# Nanobody design review: UPF0122 protein KIMC2_06680

The target is UPF0122 protein KIMC2_06680 from an unclassified Lactobacillus, or possibly one domain of it: MNYVEKLRITQLIDVYGELLTDKQRDYLTFYYDEDLSLNEIGEYFKISRQAVSENLRRSVQQLENYEEKIGVLNRLDQLEQVLNQAEEKEQAPKDLIEKIRTIMDFERGN

The starting binder is a 114-residue nanobody: QVQLVETGGGLVQPGGSLRLSCTASGFPLSKKAVTWYRQAPGKQRELVAVIFKYQIFMNYTDSVRGRFTISRDNTKNMVYLQMNSLKPEDTAVYYCNVNGTDSWGQGTQVTVSS

Backbone model:
Amino acid sequence: MNYVEKLRITQLIDVYGELLTDKQRDYLTFYYDEDLSLNEIGEYFKISRQAVSENLRRSVQQLENYEEKIGVLNRLDQLEQVLNQAEEKEQAPKDLIEKIRTIMDFERGN
Amino acid sequence: QVQLVETGGGLVQPGGSLRLSCTASGFPLSKKAVTWYRQAPGKQRELVAVIFKYQIFMNYTDSVRGRFTISRDNTKNMVYLQMNSLKPEDTAVYYCNVNGTDSWGQGTQVTVSS
């Protein structure tokens, strides 16, 4: 798994993880946040490594489906682009830009 | 086991309004993200709106944005879906859900018909 893919999945977990079952969140947290191996996760859930991999795949797909329907990350990314341009061109006070970014952090699930 | 109860559905004319209610027995909804889904006959259950635990803004699918409002009343342990400017395509059984559980209530029927 490359770094860019892991970063995106982590962003999806932060936003949409509340909409998943406790078990789905545990799979994702163990693998992406705690860096447990598929085998270690399988020992915890008493299932095969292959079953863990399939549960992770389905959980990630469900996160992607939420983003497809709601688009929270996409809208926040667009807002960040606007703020970056305003900051680069000195079109707004730095304090205002940072206050807006703080609000956006809540919306990112941070 | 989580048990959610949906109420407030009914028959309404196009352009009308309804307010749906979602409550849970045995746990506070204030600690949970709550979603509304709907299912029309012969279609898959689809997401409508979500109120996250900590986010400031509520989120909606494009088909209902601007017409529906999701809200929370923690003193009554309730989440609401205010539906305005209703259209025939909004006709469905509406369900609320927490934590992505596969355990669904009976839902509440909304019928928008002239």

All structures and binding changes here are computed predictions, not measurements. Numbering runs sequentially along each chain, without an antibody scheme.

The site combines a target loop, E18 to T21, with neighboring helices. Binder A33, T35, V50 and F52 lie against the loop, while K53, N99 and G100 hydrogen-bond to it through their backbones. On the helices, CDR2 residues Q55, I56 and F57 gather around target E107, binder N59 meets target I70 and R75, and framework residues Y37 and L47 reach target Y66. Each step mutates the incumbent, the best design so far.

## Step 1: I56D/F57G

I56D/F57G reduces predicted binding and is dropped. Both positions lose their backbone hydrogen bonds to target E107, and glycine cannot replace the ring that covers target I103 and E107. Binder Q55 also releases E107, although binder Y54 gains contact with target F106.

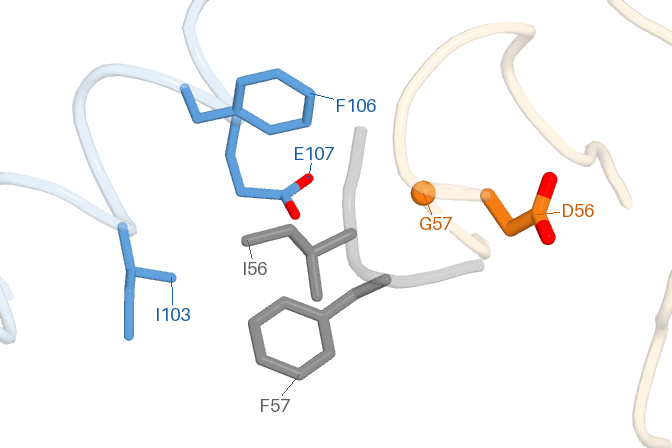
I56D/F57G near target I103, F106 and E107, with old side chains gray, new ones orange and target residues blue. Each close-up shows one of several predicted models, with close polar atoms joined by dashes; the text goes by what most predictions agree on, which may be fewer bonds.

## Step 2: Q55H/T101N

Q55H/T101N is a predicted loss for binding. Histidine keeps the glutamine's contacts with target E107 and adds target V15, while position 101 gives up only a glancing touch on target T21. These contacts do not explain the loss.

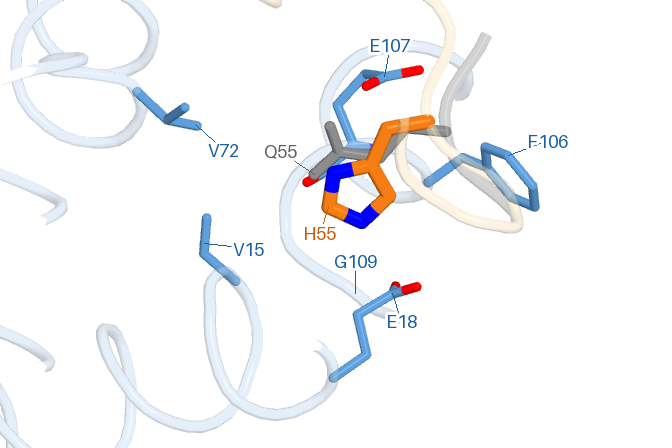
Q55H near target V15, F106 and E107.

## Step 3: A33L/I56V

Applied to the incumbent, A33L/I56V strongly disfavors modelled binding. The variant cannot be placed reliably on the target. Binder A33, in CDR1, sits against target E18, so leucine may crowd the loop, but its effect cannot be separated from that of I56V.

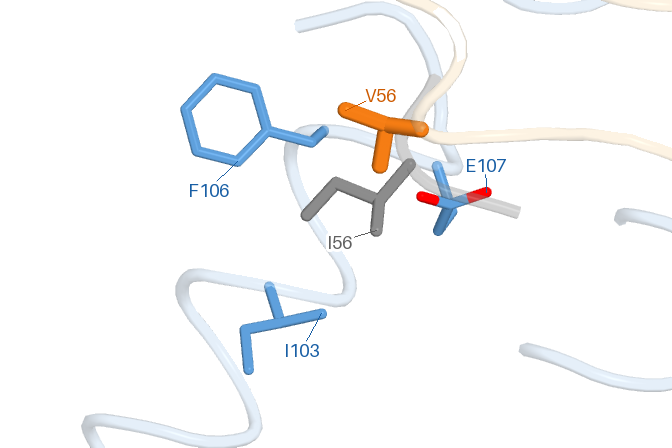
I56V overlaid on the incumbent's pose, near target I103, F106 and E107.

## Step 4: Y54R/I56A

After Y54R/I56A, predicted binding improves, and this variant becomes the incumbent. Where tyrosine has no stable contact, binder R54 forms a salt bridge with target E18, rests against target V15 and G109, and hydrogen-bonds to the target backbone at V15, F106 and E107. Arginine's charge and multiple donors plausibly suit this cluster of acceptors.

Binder A56 only grazes target E107, and binder Q55 lets go of it, but binder M58 gains a backbone bond there and packing against target V72 and R75. Either mutation may contribute.

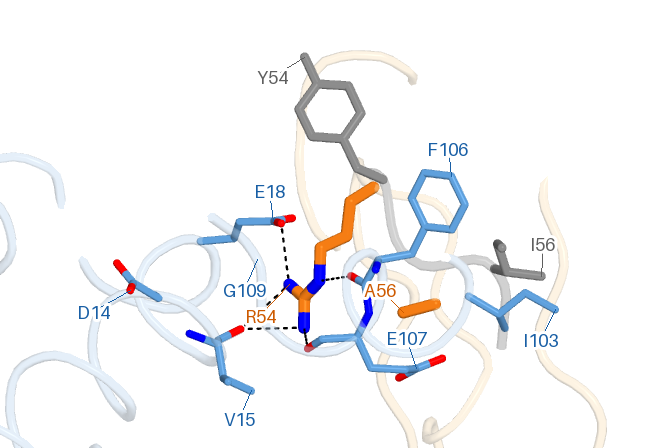
Y54R/I56A near target V15, E18, F106, E107 and G109.

## Step 5: R54K/G100D

The model's output for R54K/G100D is impaired binding. Lysine keeps the positive charge but loses the arginine's salt bridge and hydrogen bonds. In CDR3, D100 gives up the glycine's backbone bond to target L19 and brings a negative charge near target D22. Both changes could be costly.

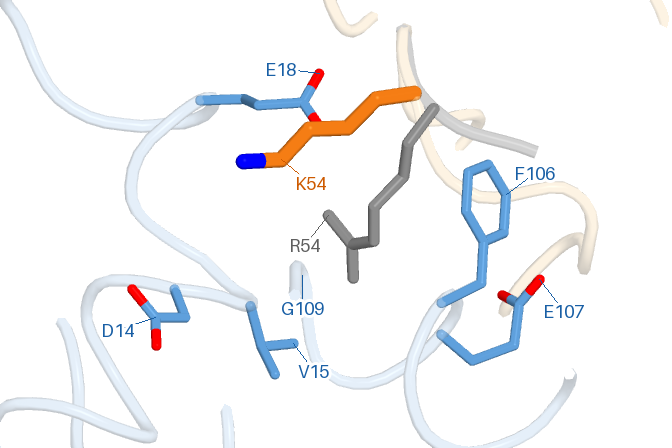
R54K near target V15, E18, F106 and E107.

## Step 6: K31D/N99P

The K31D/N99P form is predicted to perform better than the incumbent and replaces it. Position 99 trades a backbone hydrogen bond with target T21 for proline packing against target L19, a plausible hydrophobic match. Binder R54 gains a backbone bond to target E18, while binder T35 and G100 lose contacts with target L19, and binder Y37 its bond to target Y66. Position 31 has no lasting contact in either form, though its charge reversal could still matter.

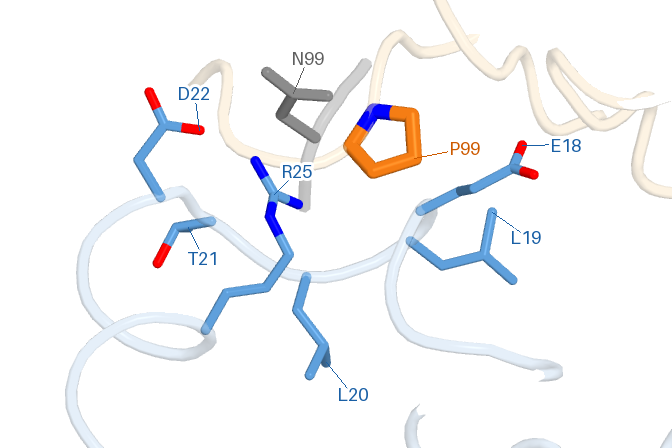
N99P beside target E18, L19, L20 and T21.

## Step 7: A56Y/G100Y

A56Y/G100Y sharply reduces predicted binding. The tyrosines reach target F106 and T21, respectively, and binder N59 gains contacts. However, binder R54 loses its packing against target V15 and its bonds to the backbone of target F106 and E107. The added bulk may displace interactions worth more than those it creates.

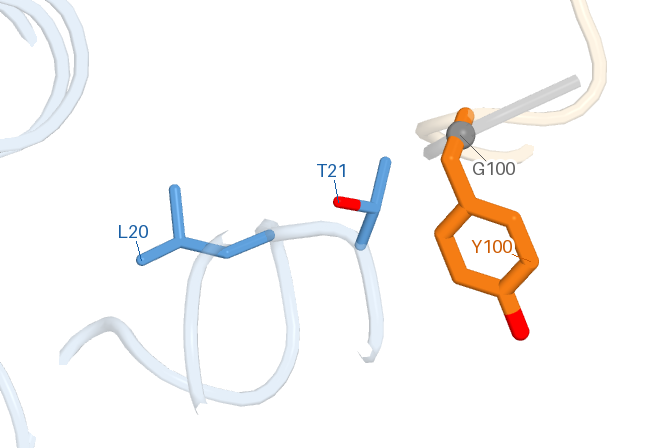
G100Y beside target L20 and T21.

## Step 8: Q55G/F57W

Q55G/F57W is a large loss for computed binding. Position 55 brushes target F106 before and after. Tryptophan still hydrogen-bonds to target E107, though no longer through its backbone, and adds packing against target I103, while binder M58 leaves target R75. These modest shifts do not account for so large a drop.

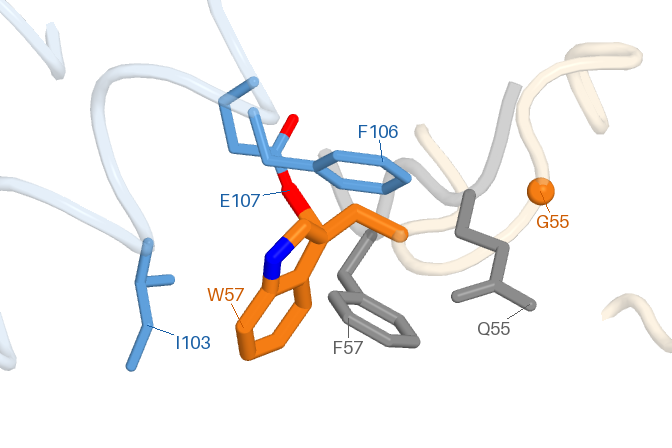
Q55G/F57W near target I103, F106 and E107.

## Step 9: V34T/M58T/G100A/T101L

Applied to the incumbent, V34T/M58T/G100A/T101L favors predicted binding, and all four mutations carry forward. Threonine at 58 gives up the methionine's contacts with target V72, R75, L76 and E107, and binder L47 leaves target Y66 and I70. In exchange, binder F57 settles against target F106, and binder N59 against target I70 and V72. Binder A100 only skims the target loop, and positions 34 and 101 make no stable contact. CDR2 may be seated better, but no single mutation can take the credit.

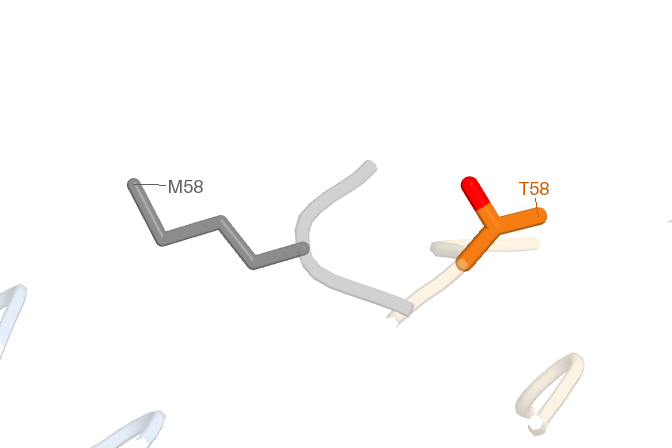
M58T, with the old binder overlaid on the new pose and no target residue near enough to draw.

## Step 10: F57D/P99L

After F57D/P99L, expected binding deteriorates severely, and no dependable pose emerges. Aspartate replaces a ring lying against target F106 and E107 with a charge that E107 could repel. Leucine removes the proline's backbone constraint beside target L19. Either could unsettle the interface.

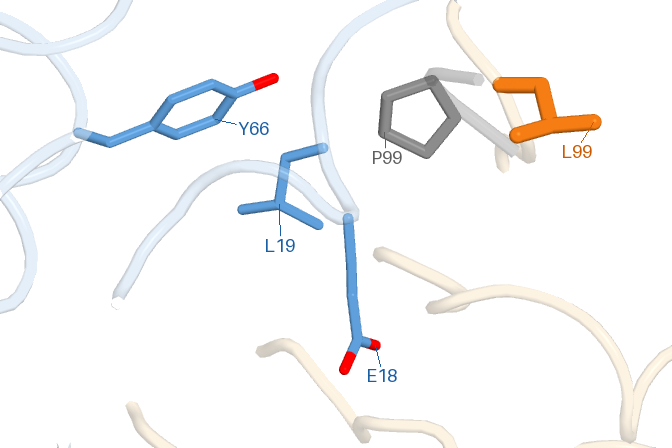
P99L overlaid on the incumbent's pose, near target E18, L19 and Y66.

## Step 11: A33R/K53E/R54K/N59I

For A33R/K53E/R54K/N59I, the model reports greatly impaired binding, with no trustworthy placement. In the incumbent, binder A33, K53 and R54 all contact target E18, so size and charge change together around that glutamate. Isoleucine also lacks the polar side chain of binder N59, which bonds to target R75 and E107.

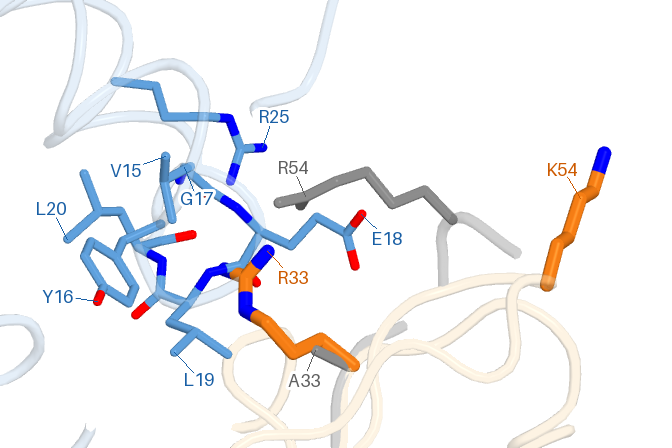
A33R/R54K overlaid on the incumbent's pose, near target V15, E18 and L19.

## Step 12: A33K/R54N/P99W/A100E

The A33K/R54N/P99W/A100E form is predicted to perform far worse than the incumbent. Its pose is uncertain, so only the old contacts offer clues. Three compact residues facing the target loop become larger, and asparagine probably cannot span target E18 and the surrounding backbone as arginine does.

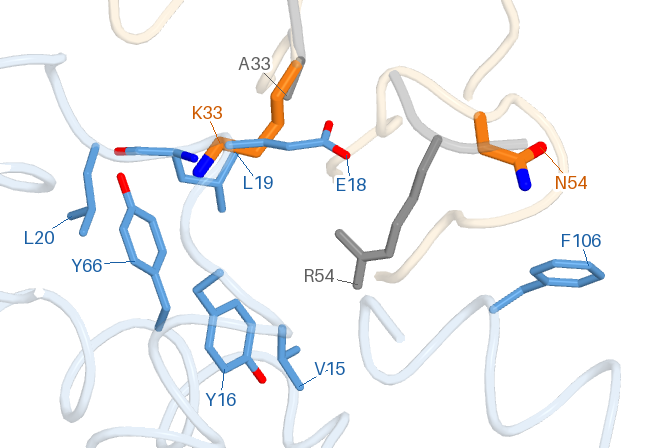
A33K/R54N overlaid on the incumbent's pose, near target V15, E18, L19 and F106.

## Step 13: P28T/Q55E/A56D/F57R

P28T/Q55E/A56D/F57R lowers modelled binding. Binder E55 leaves target F106 and binder D56 reaches it, while position 28 stays out of contact. The new R57 bonds to the backbone of target V15 as binder R54 loses V15 and its salt bridge with target E18. The two arginines may be competing for one site.

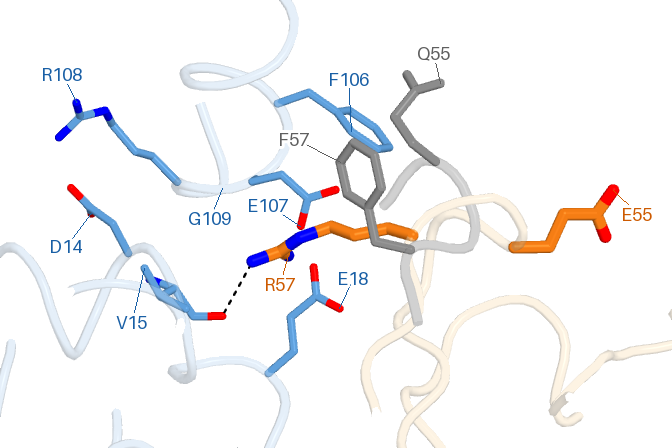
Q55E/F57R near target V15, E18, F106 and E107.

## Step 14: Q55G/F57R

Q55G/F57R is a loss for predicted binding. Glycine gives up the glutamine's packing against target F106, and binder F52 leaves target Y16. Binder R57 again takes over the bond to target V15 from binder R54, this time without new acidic neighbors, which supports the idea of competition.

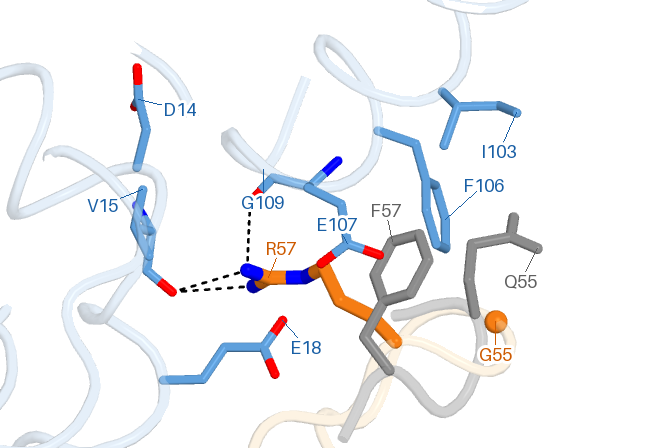
Q55G/F57R near target V15, E18, F106 and E107.

## Step 15: A33F/F52A/N59Y/P99N

Applied to the incumbent, A33F/F52A/N59Y/P99N heavily disfavors computed binding and leaves the pose unresolved. F52A removes the ring covering target Y16, E18 and L19, and P99N removes another nonpolar partner of L19. The new rings at binder positions 33 and 59 may also be too large.

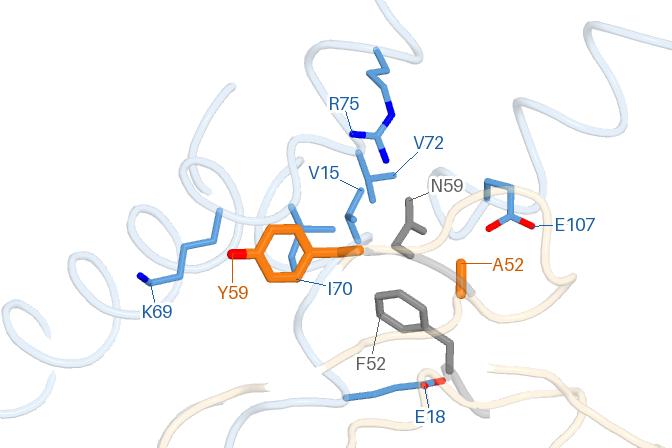
F52A/N59Y near target E18, I70, V72 and R75.

## Step 16: T35R/R54K/F57I/N59D

After T35R/R54K/F57I/N59D, predicted binding deteriorates steeply, with no reliable complex to inspect. The mutations alter three binder contacts with target E107 at once, including an acid in place of the hydrogen-bonding N59. A long, charged residue at binder position 35 may also suit target L19 poorly.

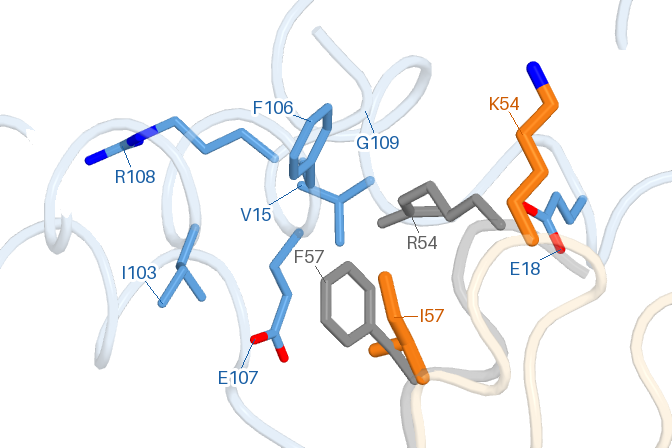
R54K/F57I overlaid on the incumbent's pose, near target V15, E18, F106 and E107.

## Step 17: P99G/A100S

The model's output for P99G/A100S is severely impaired binding. Proline's packing against target L19 gives way to faint glycine contacts along the loop, while serine, like alanine, only skims the surface. Lost packing and a more flexible CDR3 are plausible causes.

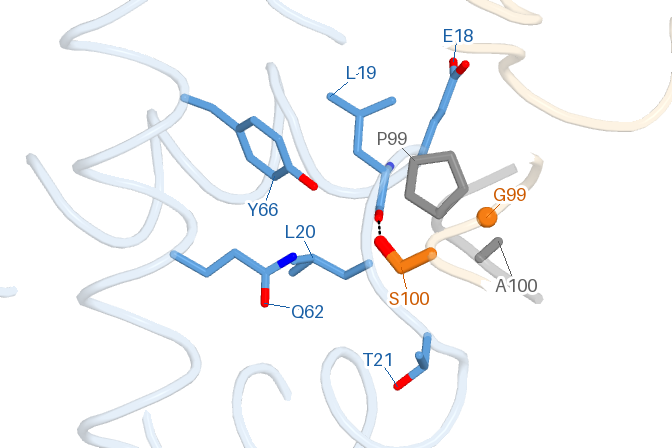
P99G/A100S beside target E18, L19, L20 and T21.

## Step 18: P28T/Q55G

The P28T/Q55G form is predicted to perform on a par with the incumbent, which stays. Position 28 remains out of contact. Position 55 loosens its contact with target F106, which binder R54 now leans against. The glutamine thus looks dispensable here, pointing to F57R as the likelier liability in step 14.

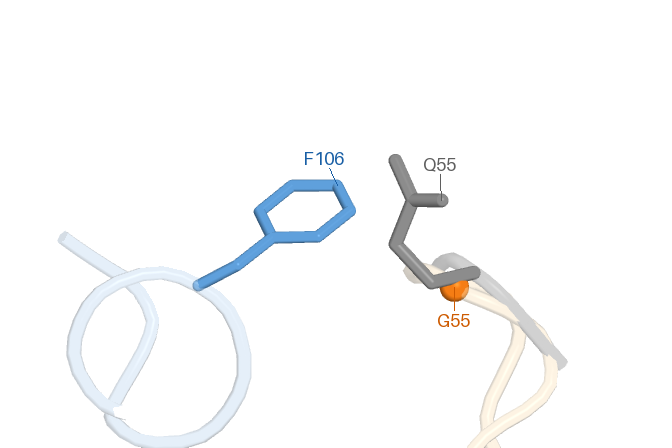
Q55G beside target F106.

## What the predictions favor

The best design comes from step 9 and is predicted to bind far better than the start. It carries K31D/V34T/Y54R/I56A/M58T/N99P/G100A/T101L, and its interface is modelled with confidence.

Its sequence is: QVQLVETGGGLVQPGGSLRLSCTASGFPLSDKATTWYRQAPGKQRELVAVIFKRQAFTNYTDSVRGRFTISRDNTKNMVYLQMNSLKPEDTAVYYCNVPALDSWGQGTQVTVSS

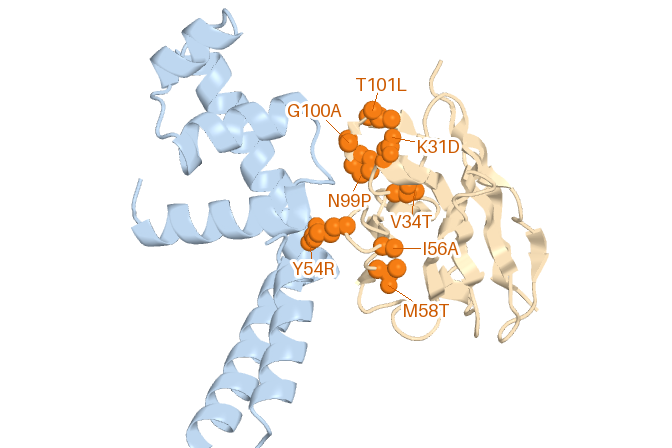
The final complex, with the target pale blue, the binder pale orange and side chains that differ from the start as orange spheres.

The predictions favor a CDR2 that links the target's E18 and L19 to its F106 and E107. Arginine at binder position 54 supplies both a salt bridge and bonds to the target backbone. Phenylalanines at 52 and 57 cover the two patches, and polar N59 bonds to target R75 and E107. Facing the target loop, they favor a small alanine at 33, a nonpolar valine at 50, a rigid proline at 99 and a small residue at 100. Binder positions 28 and 55 appear more permissive.

Because every step combines mutations, these preferences are inferences. With that caveat, the predictions argue against bulk at 33, lysine or asparagine at 54, any tested replacement of F57 or P99, and an acidic residue at 100, near target D22. They also disfavor new contacts that come at the expense of the binder's R54 network.